# Sequence changes in a minibinder against a MerR-family regulator

## The target and its site

The target is a MerR family transcriptional regulator from Lachnospiraceae, and the sequence shown may be one domain of it. MerR proteins are DNA-binding regulators of bacterial transcription.

Target sequence: MDELYTIGEVSEITGLSKDTLRFYDKIGLLTPGYINPDNHYRYYTFEQFWIIDIIICYRKFNIPLDSIKKILQSKENASVVDVLKEYQKVALSFRDYFQKVVDDISWYERQHQKIKQAGGYAGDSDDEIFR

The site is mostly helical. Its greasy part includes the target's F46, F49, W50, I54, I56, C57, F61, V80, V81 and L84, with I13 nearby. Around these lie acidic residues (D2, E3, E47, D53, D82) and two lysines, K60 and K85.

The binder is an 89-residue minibinder.

Starting sequence: MVKYLYKIYEKNLKKFSDELKEFLNKRFDLLFALEDAIENNKDLSDEFVEILEDILEMLMKTVMFIVVKQIKITFKELEELIEKYKEED

The predicted pose of the binder on its target:
């Protein structure tokens, strides 16, 4: 009993609502680790706080619940470092996308500059207006 | 702050099962590493430091509740004990 926690205690400790905890149970993401055989009350174990903390960290970085479930089901030791590595992958993807945008704009600017230079001895743009 | 909570835990090890001690010892290792990273950040962005602080706070809160449950004190008593150790430093 001293090493088992009710859904209310877990909610208070973790800040997750009871509805969120029930939803995690429903989708198989986090299922209470002990069911009292006499009264059928559901309890979480202290080991499950590690799992809950990892879930909260993944969610803070907007990792989809399905992805979190797959990671936790791999039975590898999930850690805060693993969560940060997933966040890094997301950040690198955004960096690569925006680097491509920067490169495309630079390419356009170079083509525009080449067009001006290939125009030969072009007069002042004000002269074009009066011609 | 992590060191004072660890000291309280360490002085009360008899009240923790071997399995719970193994769990908490790994947790404390991570708490110390996070605290060190936050305090010694040289090139980390402010946004990333805030993320690490949020993670540290979350993990600390969980440990604090486990400790108070096992040694059978109130959260207020734990805070008072931590503050007492801070003043002795």
């Amino acid at each position: 009993m001293d090493e088992l926690y009710t859904i209310g205690e877990v909610s208070e400790i973790t800040g997750l609502s009871k509805d969120t905890l029930r939803f995690y149970d429903k989708i198989g993401l986090l299922t209470p680790g002990y069911i009292n055989p006499d009264n059928h009350y559901r309890y979480y174990t202290f080991e499950q706080f590690w799992i809950i903390d990892i879930i909260i960290c993944y969610r803070k970085f907007n990792i989809p619940l399905d992805s979190i479930k797959k990671i936790l089901q791999s039975k590898e030791n999930a850690s805060v470092v693993d969560v940060l590595k997933e966040y890094q992958k997301v950040a690198l993807s955004f960096r690569d996308y925006f680097q491509k945008v920067v490169d495309d704009i630079s390419w356009y600017e170079r083509q525009h500059q080449k067009i001006k230079q290939a125009g030969g001895y072009a007069g002042d743009s004000d002269d074009e207006i009066f011609r | 702050m992590v060191k004072y909570l660890y000291k309280i835990y360490e002085k009360n090890l008899k009240k923790f099962s071997d399995e719970l001690k193994e769990f908490l010892n790994k947790r404390f290792d991570l708490l110390f590493a996070l605290e060190d990273a936050i305090e010694n950040n040289k090139d980390l962005s402010d946004e990333f430091v805030e993320i690490l602080e949020d993670i540290l706070e979350m993990l600390m809160k969980t440990v604090m509740f486990i400790v108070v449950k096992q040694i059978k004190i109130t959260f207020k008593e734990l805070e008072e004990l931590i503050e007492k150790y801070k003043e002795e430093d």

It meets the target mainly through helices 2 and 3. In helix 2, L20 and F23 cover target F46, while R27 lies against W50 and pairs with the acid D53. In helix 3, I51 touches F61, D54 pairs with K60, T62 meets I13 and F49, and F65 rests on I13. Near the end of that stretch, K69 and K72 reach the target's D2.

Structures and binding outcomes here are all computed, and no measurement has confirmed them. Each mutant is compared with the working design, the best one so far.

## L20M, I51P and D54L

The mutant carrying L20M, I51P and D54L falls steeply in predicted affinity, and the working design stays as it is. The model no longer settles on a placement for the binder. Before the changes, L20 covers target E3 and F46, I51 touches F61, and D54 pairs with K60. Proline tends to break helices, so P51 may disturb helix 3, and L54 has no charge to offer K60. The three effects cannot be separated.

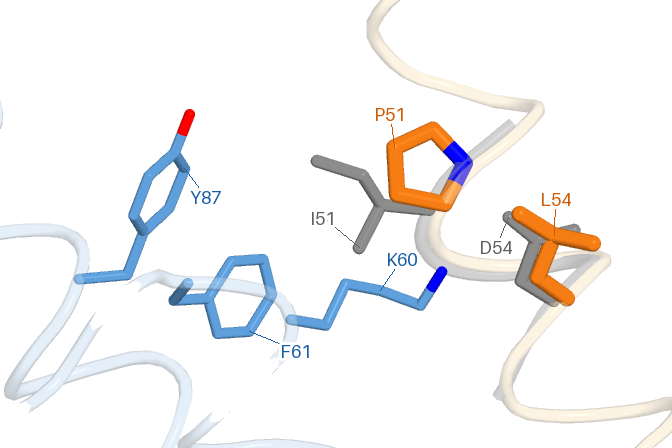
Close-up of I51P and D54L near target K60, F61 and Y87, with old side chains gray, new ones orange and target residues blue, the mutant laid onto the earlier design's pose. In every panel, a dashed line is a polar contact in that particular model; some don't hold up in repeat predictions, and the text doesn't count them.

## L20F, T62N and K72H

With L20F, T62N and K72H together, predicted affinity again falls steeply, and none of the changes is kept. No reliable placement emerges. The original T62 sits against target I13 and F49, and K72 forms a salt bridge with D2. Histidine is mostly uncharged at neutral pH, so H72 probably holds D2 less well. Which change does the harm is unresolved.

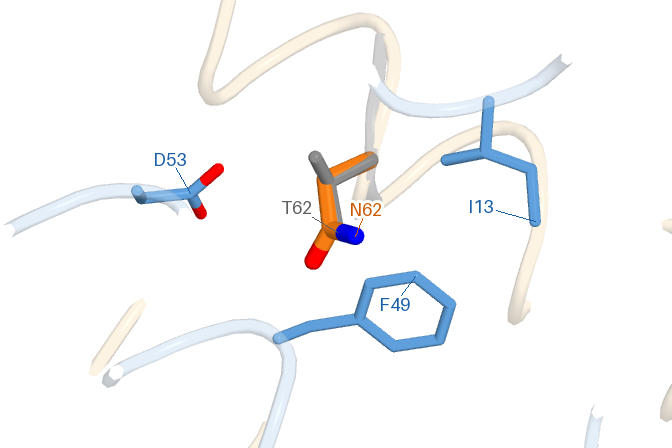
Close-up of T62N near target I13, F49 and D53, the mutant laid onto the earlier design's pose.

## E19K and R27Y

Combining E19K and R27Y makes predicted affinity rise, and both changes enter the working design. E19 hardly contacts the target's F46, whereas K19 forms a salt bridge with target E47. R27 lies on W50 and pairs with D53; Y27 keeps the W50 contact, hydrogen-bonds to D53 and also bonds to the backbone of F49 and W50. An aromatic, polar side chain plausibly suits this mix of ring and acid. F65 gains contact with Y5 and F49, while L20 loses E3, T62 loses I13 and K69 loses D2.

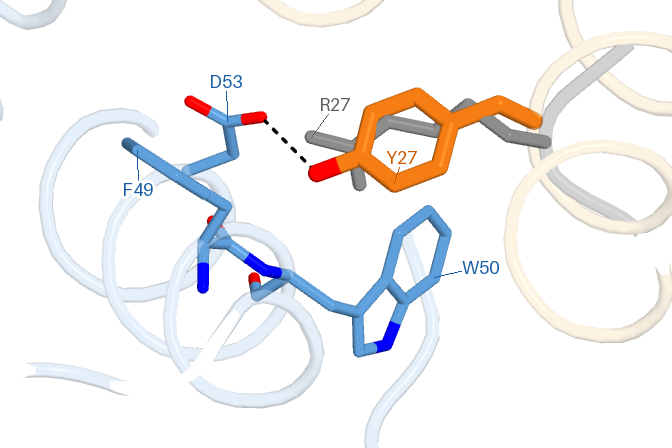
Close-up of R27Y with target F49, W50 and D53.

## F23V and F65L

The F23V and F65L mutant suffers a steep fall in predicted affinity and is set aside. Its binding pose is not resolved with any confidence. In the working design, F23 covers target F46, E47 and W50, and F65 reaches Y5, E9, I13 and F49. Leucine has no aromatic ring, so L65 may pair less well with Y5 and F49. The share owed to V23 is unknown.

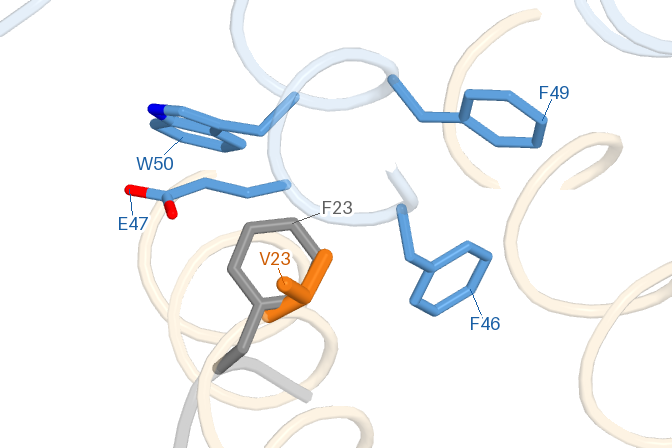
Close-up of F23V with target F46, E47, F49 and W50.

## E47K and F75E

For E47K with F75E, predicted affinity drops a long way, and the working design is retained. The binder's own E47 has no steady contact with the target, and F75 only grazes target I13. Such slight contacts do not explain so large a loss, or why the model cannot place the mutant.

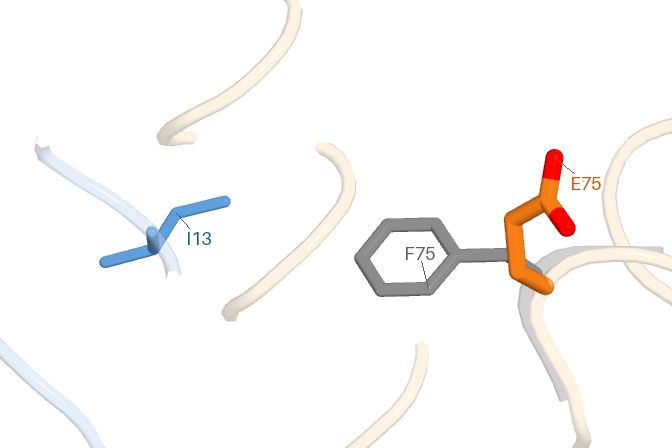
Close-up of F75E near target I13, the mutant laid onto the earlier design's pose.

## F23L and K61L

Predicted affinity falls plainly, though less drastically, when F23L and K61L are combined; neither is adopted. This mutant does have a modelled pose, but a different one. F23 gives up F46, E47 and W50, and L23 touches target L84 instead. K61, formerly against I13, becomes a leucine resting on W50, D53, I54 and C57. A greasy residue at 61 may draw the binder toward that hydrophobic patch, at the expense of the original arrangement.

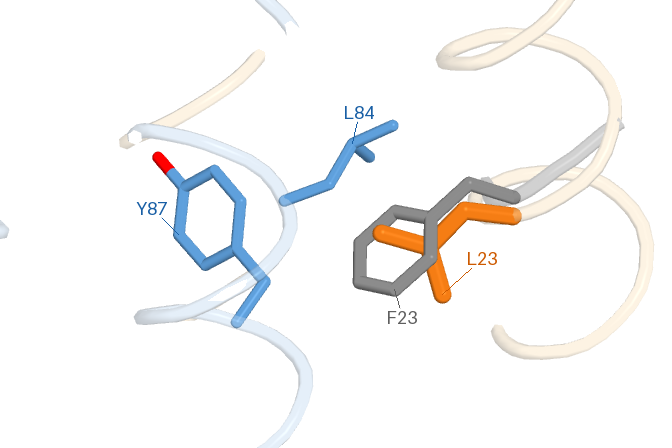
Close-up of F23L with target L84 and Y87, the old binder laid onto the new pose.

## L20V, K26V and T62M

The trio L20V, K26V and T62M brings a large fall in predicted affinity, so the working design does not change. The model finds no dependable placement. Until now L20 covers target F46, K26 lies along W50, and T62 touches F49 while hydrogen-bonding to D53. Methionine cannot replace that hydrogen bond, a likely cost beside an acid, but the two valines may contribute as well.

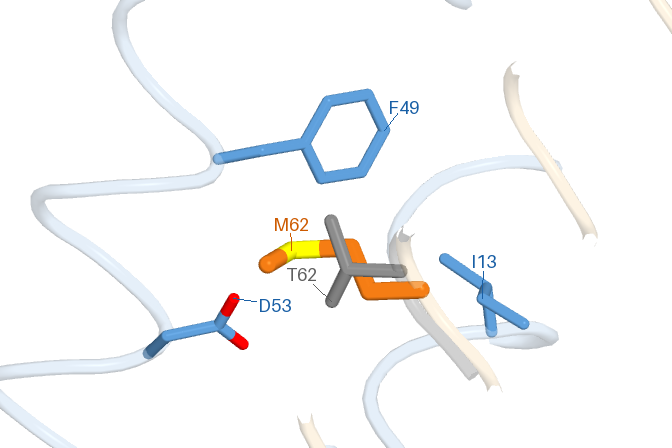
Close-up of T62M near target I13, F49 and D53, the mutant laid onto the earlier design's pose.

## K19L, K61F and T62W

K19L, K61F and T62W together send predicted affinity sharply down, and all three are dropped. Once more the binder's position is left uncertain. K19 pairs with target E47, K61 sits on I13, and T62 contacts F49 and D53. Leucine at 19 cannot form a salt bridge, which may account for part of the loss; the bulkier rings at 61 and 62 are untested on their own.

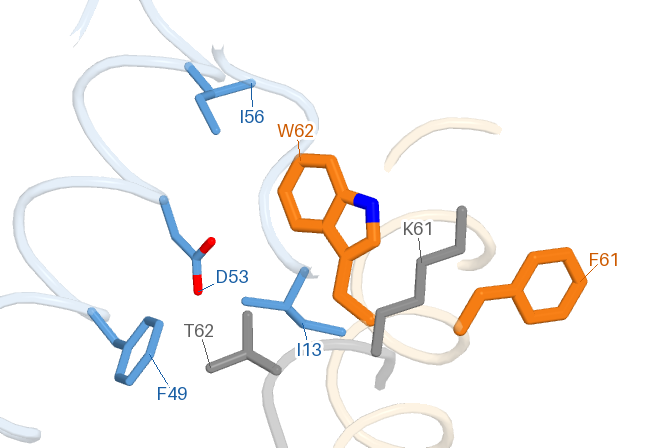
Close-up of T62W and K61F near target I13, F49, D53 and I56, the mutant laid onto the earlier design's pose.

## F23W, F48Y and K61F

The mutant with F23W, F48Y and K61F has far lower predicted affinity than the working design, which remains in place. F23 covers target F46, E47 and W50, F48 meets L84, and K61 touches I13. Positions 23 and 48 both stay aromatic, so the contacts alone do not explain the loss of a credible pose. K61F, which trades a charge for a greasy ring, is one possible contributor.

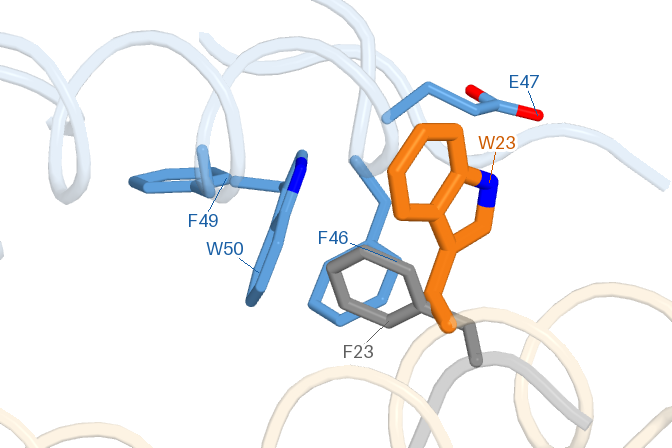
Close-up of F23W with target F46, E47, F49 and W50.

## E47L, I51N and F65G

A steep fall in predicted affinity follows from E47L, I51N and F65G, and nothing is carried forward. Binder E47 makes no steady contact, but I51 lies on target F61 and Y87, and F65 on Y5, E9, I13 and F49. Polar N51 is probably a poor match for those rings, and glycine has no side chain with which to cover anything. The model cannot dock this mutant convincingly.

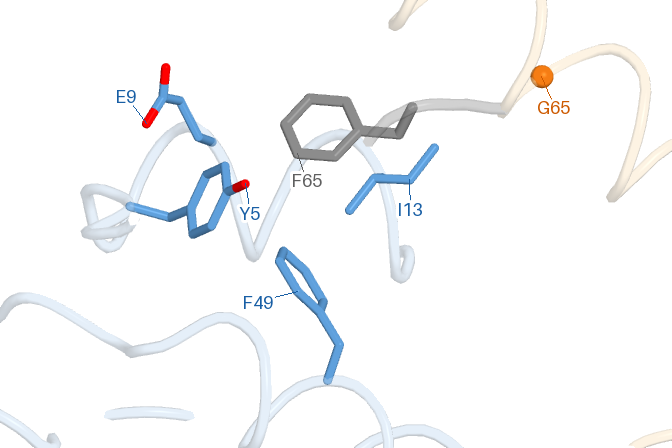
Close-up of F65G near target Y5, E9, I13 and F49, the mutant laid onto the earlier design's pose.

## I51M, L59H and F75I

I51M, L59H and F75I also lower predicted affinity severely when combined, leaving the working design untouched. I51 contacts target F61 and Y87, L59 lies against D53, and F75 only brushes I13. Two of the three changes keep a hydrophobic side chain, so the contacts offer no clear reason for the failure to find a stable placement.

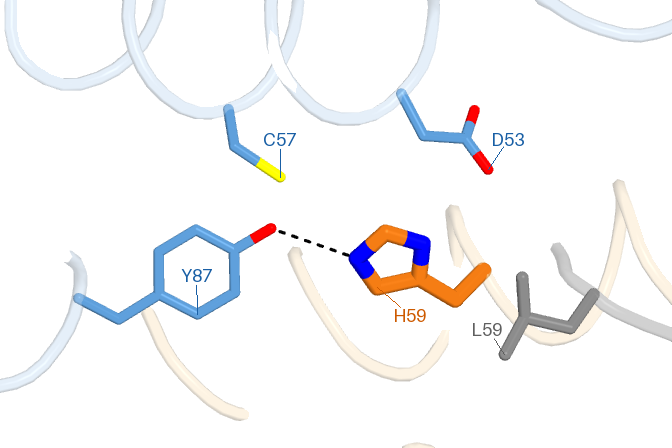
Close-up of L59H with target D53, C57 and Y87.

## M58H and Q70N

Changing M58H and Q70N together makes predicted affinity fall heavily, and both are discarded. M58 covers target D53, I56 and C57, while Q70 scarcely reaches Y5. Histidine is more polar than methionine and so may suit I56 and C57 less well. That is a tentative reading, since the pose is unresolved and Q70N is present too.

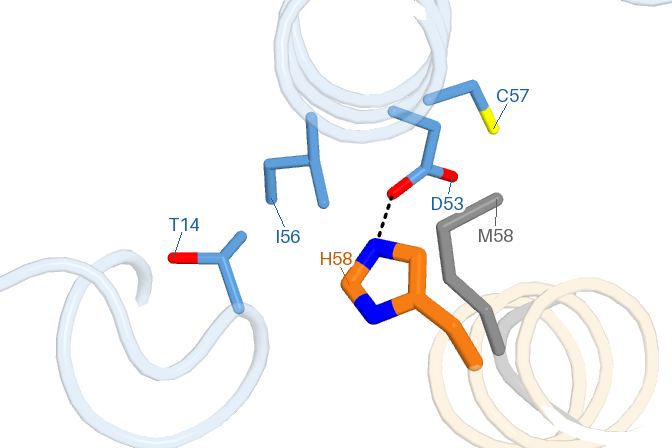
Close-up of M58H with target T14, D53, I56 and C57.

## K19E, L20F and K26W

In the K19E, L20F and K26W mutant, predicted affinity falls steeply, and the working design stands. The modelled binder moves to a different pose. E19 now touches target A78, F20 lies on N77, V80 and V81, and W26 meets Q88 and L92. The earlier contacts, K19 with E47, L20 with F46 and K26 with W50, are gone. E19 would carry the same charge as target E47, which may help push the binder out of its former position.

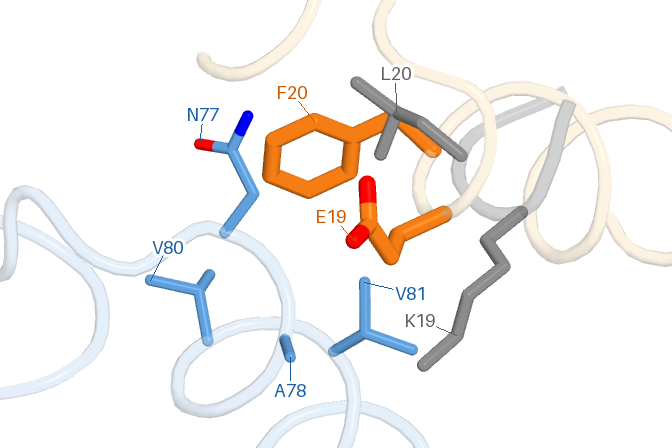
Close-up of K19E and L20F with target N77, A78, V80 and V81, the old binder laid onto the new pose.

## E47Y, K61Y and F65Y

Three tyrosines, E47Y, K61Y and F65Y, cut predicted affinity heavily and are not kept. The pose changes again. Y47 still makes no steady contact. Y61 leaves target I13 for W50, D53, I54 and C57, while Y65 leaves Y5, E9, I13 and F49 for I54, I71 and L72, with hydrogen bonds to the backbone of the last two. These new contacts evidently do not compensate in the prediction, though the contact list does not show why.

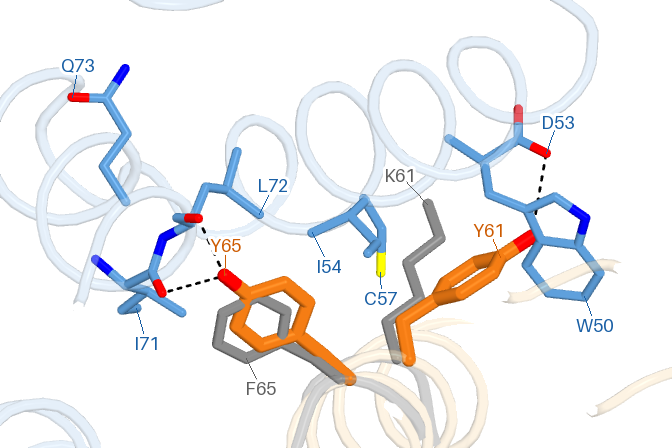
Close-up of F65Y and K61Y with target W50, D53, I54, C57, I71, L72 and Q73, the old binder laid onto the new pose.

## F23T, A33E and T62R

The mutant with F23T, A33E and T62R shows a rise in predicted affinity, and all three changes join the working design. T23 keeps only F46 of the target residues F23 covered. E33, where alanine had no steady contact, hydrogen-bonds to S79 and touches V81, despite lying near the like-charged D82. R62 forms a salt bridge with D53, bonds to the backbone of I13 and lies against I13 and T14.

The positive charge of R62 beside D53 is a plausible source of gain, but no mutant isolates it. The pose also shifts: Y27 gains D53, L34 gains V81 and F48 gains F61, while I55 loses V80, M58 loses C57 and F65 loses Y5.

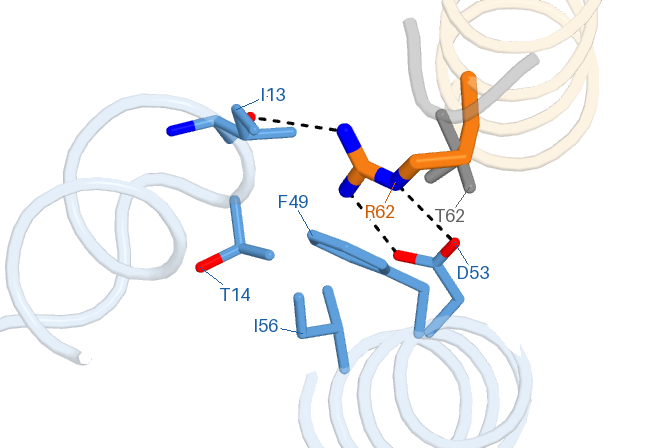
Close-up of T62R with target I13, T14, F49, D53 and I56.

## L24V, F48M and K72G

L24V, F48M and K72G leave predicted affinity essentially unchanged, and the working design is kept without them. V24 has only a marginal hold on target F46, which L24 covers properly. M48 retains F61, L84 and Q88 but loses K85. Position 72 has no steady contact before or after. Methionine is still hydrophobic, which probably lets it stand in for phenylalanine here. Elsewhere, T23 gains E47 and L59 loses C57.

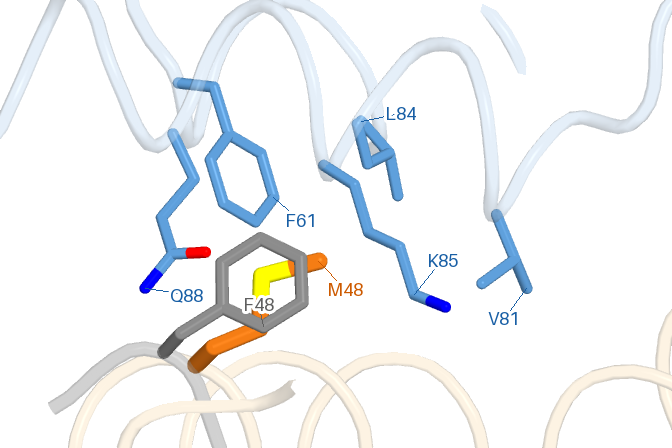
Close-up of F48M with target F61, V81, L84, K85 and Q88.

## L20F, I51V and I66F

Together, L20F, I51V and I66F make predicted affinity rise, and they are carried forward. F20 still covers target F46, and V51 still lies on K60 and F61. F66 keeps the F46 contact of I66 and adds F49. The extra aromatic contact may help, although the three changes are not tested apart.

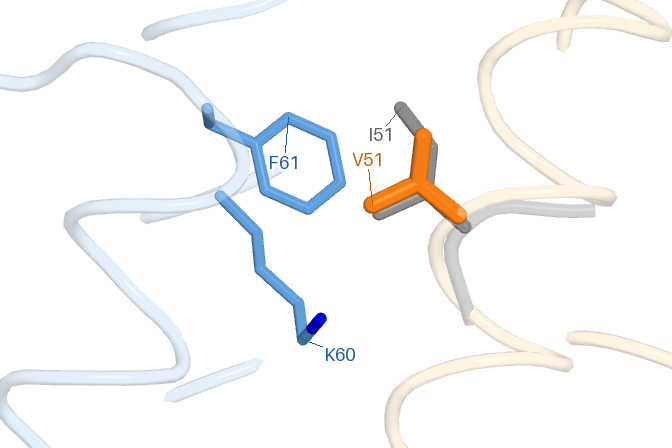
Close-up of I51V with target K60 and F61.

## The final design

This last mutant is the best design overall, with predicted affinity far above that of the start. It carries E19K, L20F, F23T, R27Y, A33E, I51V, T62R and I66F, and its modelled interface is confident. K19 now pairs with target D2 rather than E47.

Final sequence: MVKYLYKIYEKNLKKFSDKFKETLNKYFDLLFELEDAIENNKDLSDEFVEVLEDILEMLMKRVMFFVVKQIKITFKELEELIEKYKEED

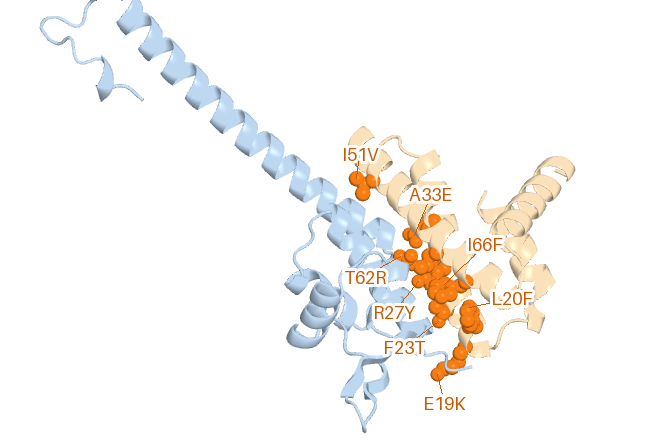
The whole final complex, with the target pale blue, the binder pale orange and the side chains that differ from the start shown as orange spheres.

## What this target favors in a binder

The predictions favor a hydrophobic face on helices 2 and 3, with polar or charged groups placed to meet the target's acids. F20, T23, L24 and F66 gather around target F46, with F66 also reaching F49. Position 20 depends on its setting: phenylalanine appears in two mutants that fall and one that rises. At 23, threonine is present in a gain, whereas valine, leucine and tryptophan appear only in losses, always with other changes.

Around W50 and D53, the favored side chains are Y27, which combines a ring with hydrogen bonding, and R62, which brings a positive charge. Asparagine, methionine and tryptophan at 62 all occur in mutants that fall. Lysine at 19 suits the nearby acids, while leucine and glutamate there accompany losses.

Farther along helix 3, F48 and V51 cover target F61, and the site appears to want compact hydrophobic residues at 51: proline, asparagine and the longer methionine all coincide with steep falls. Position 48 seems to tolerate methionine. F65 is best left alone, since leucine, glycine and tyrosine each come with a large loss. K61 also merits caution, because every greasy or aromatic replacement accompanies a fall, in two cases with a changed pose. As most changes were made in groups, these are leanings of the predictions, not settled rules for each position.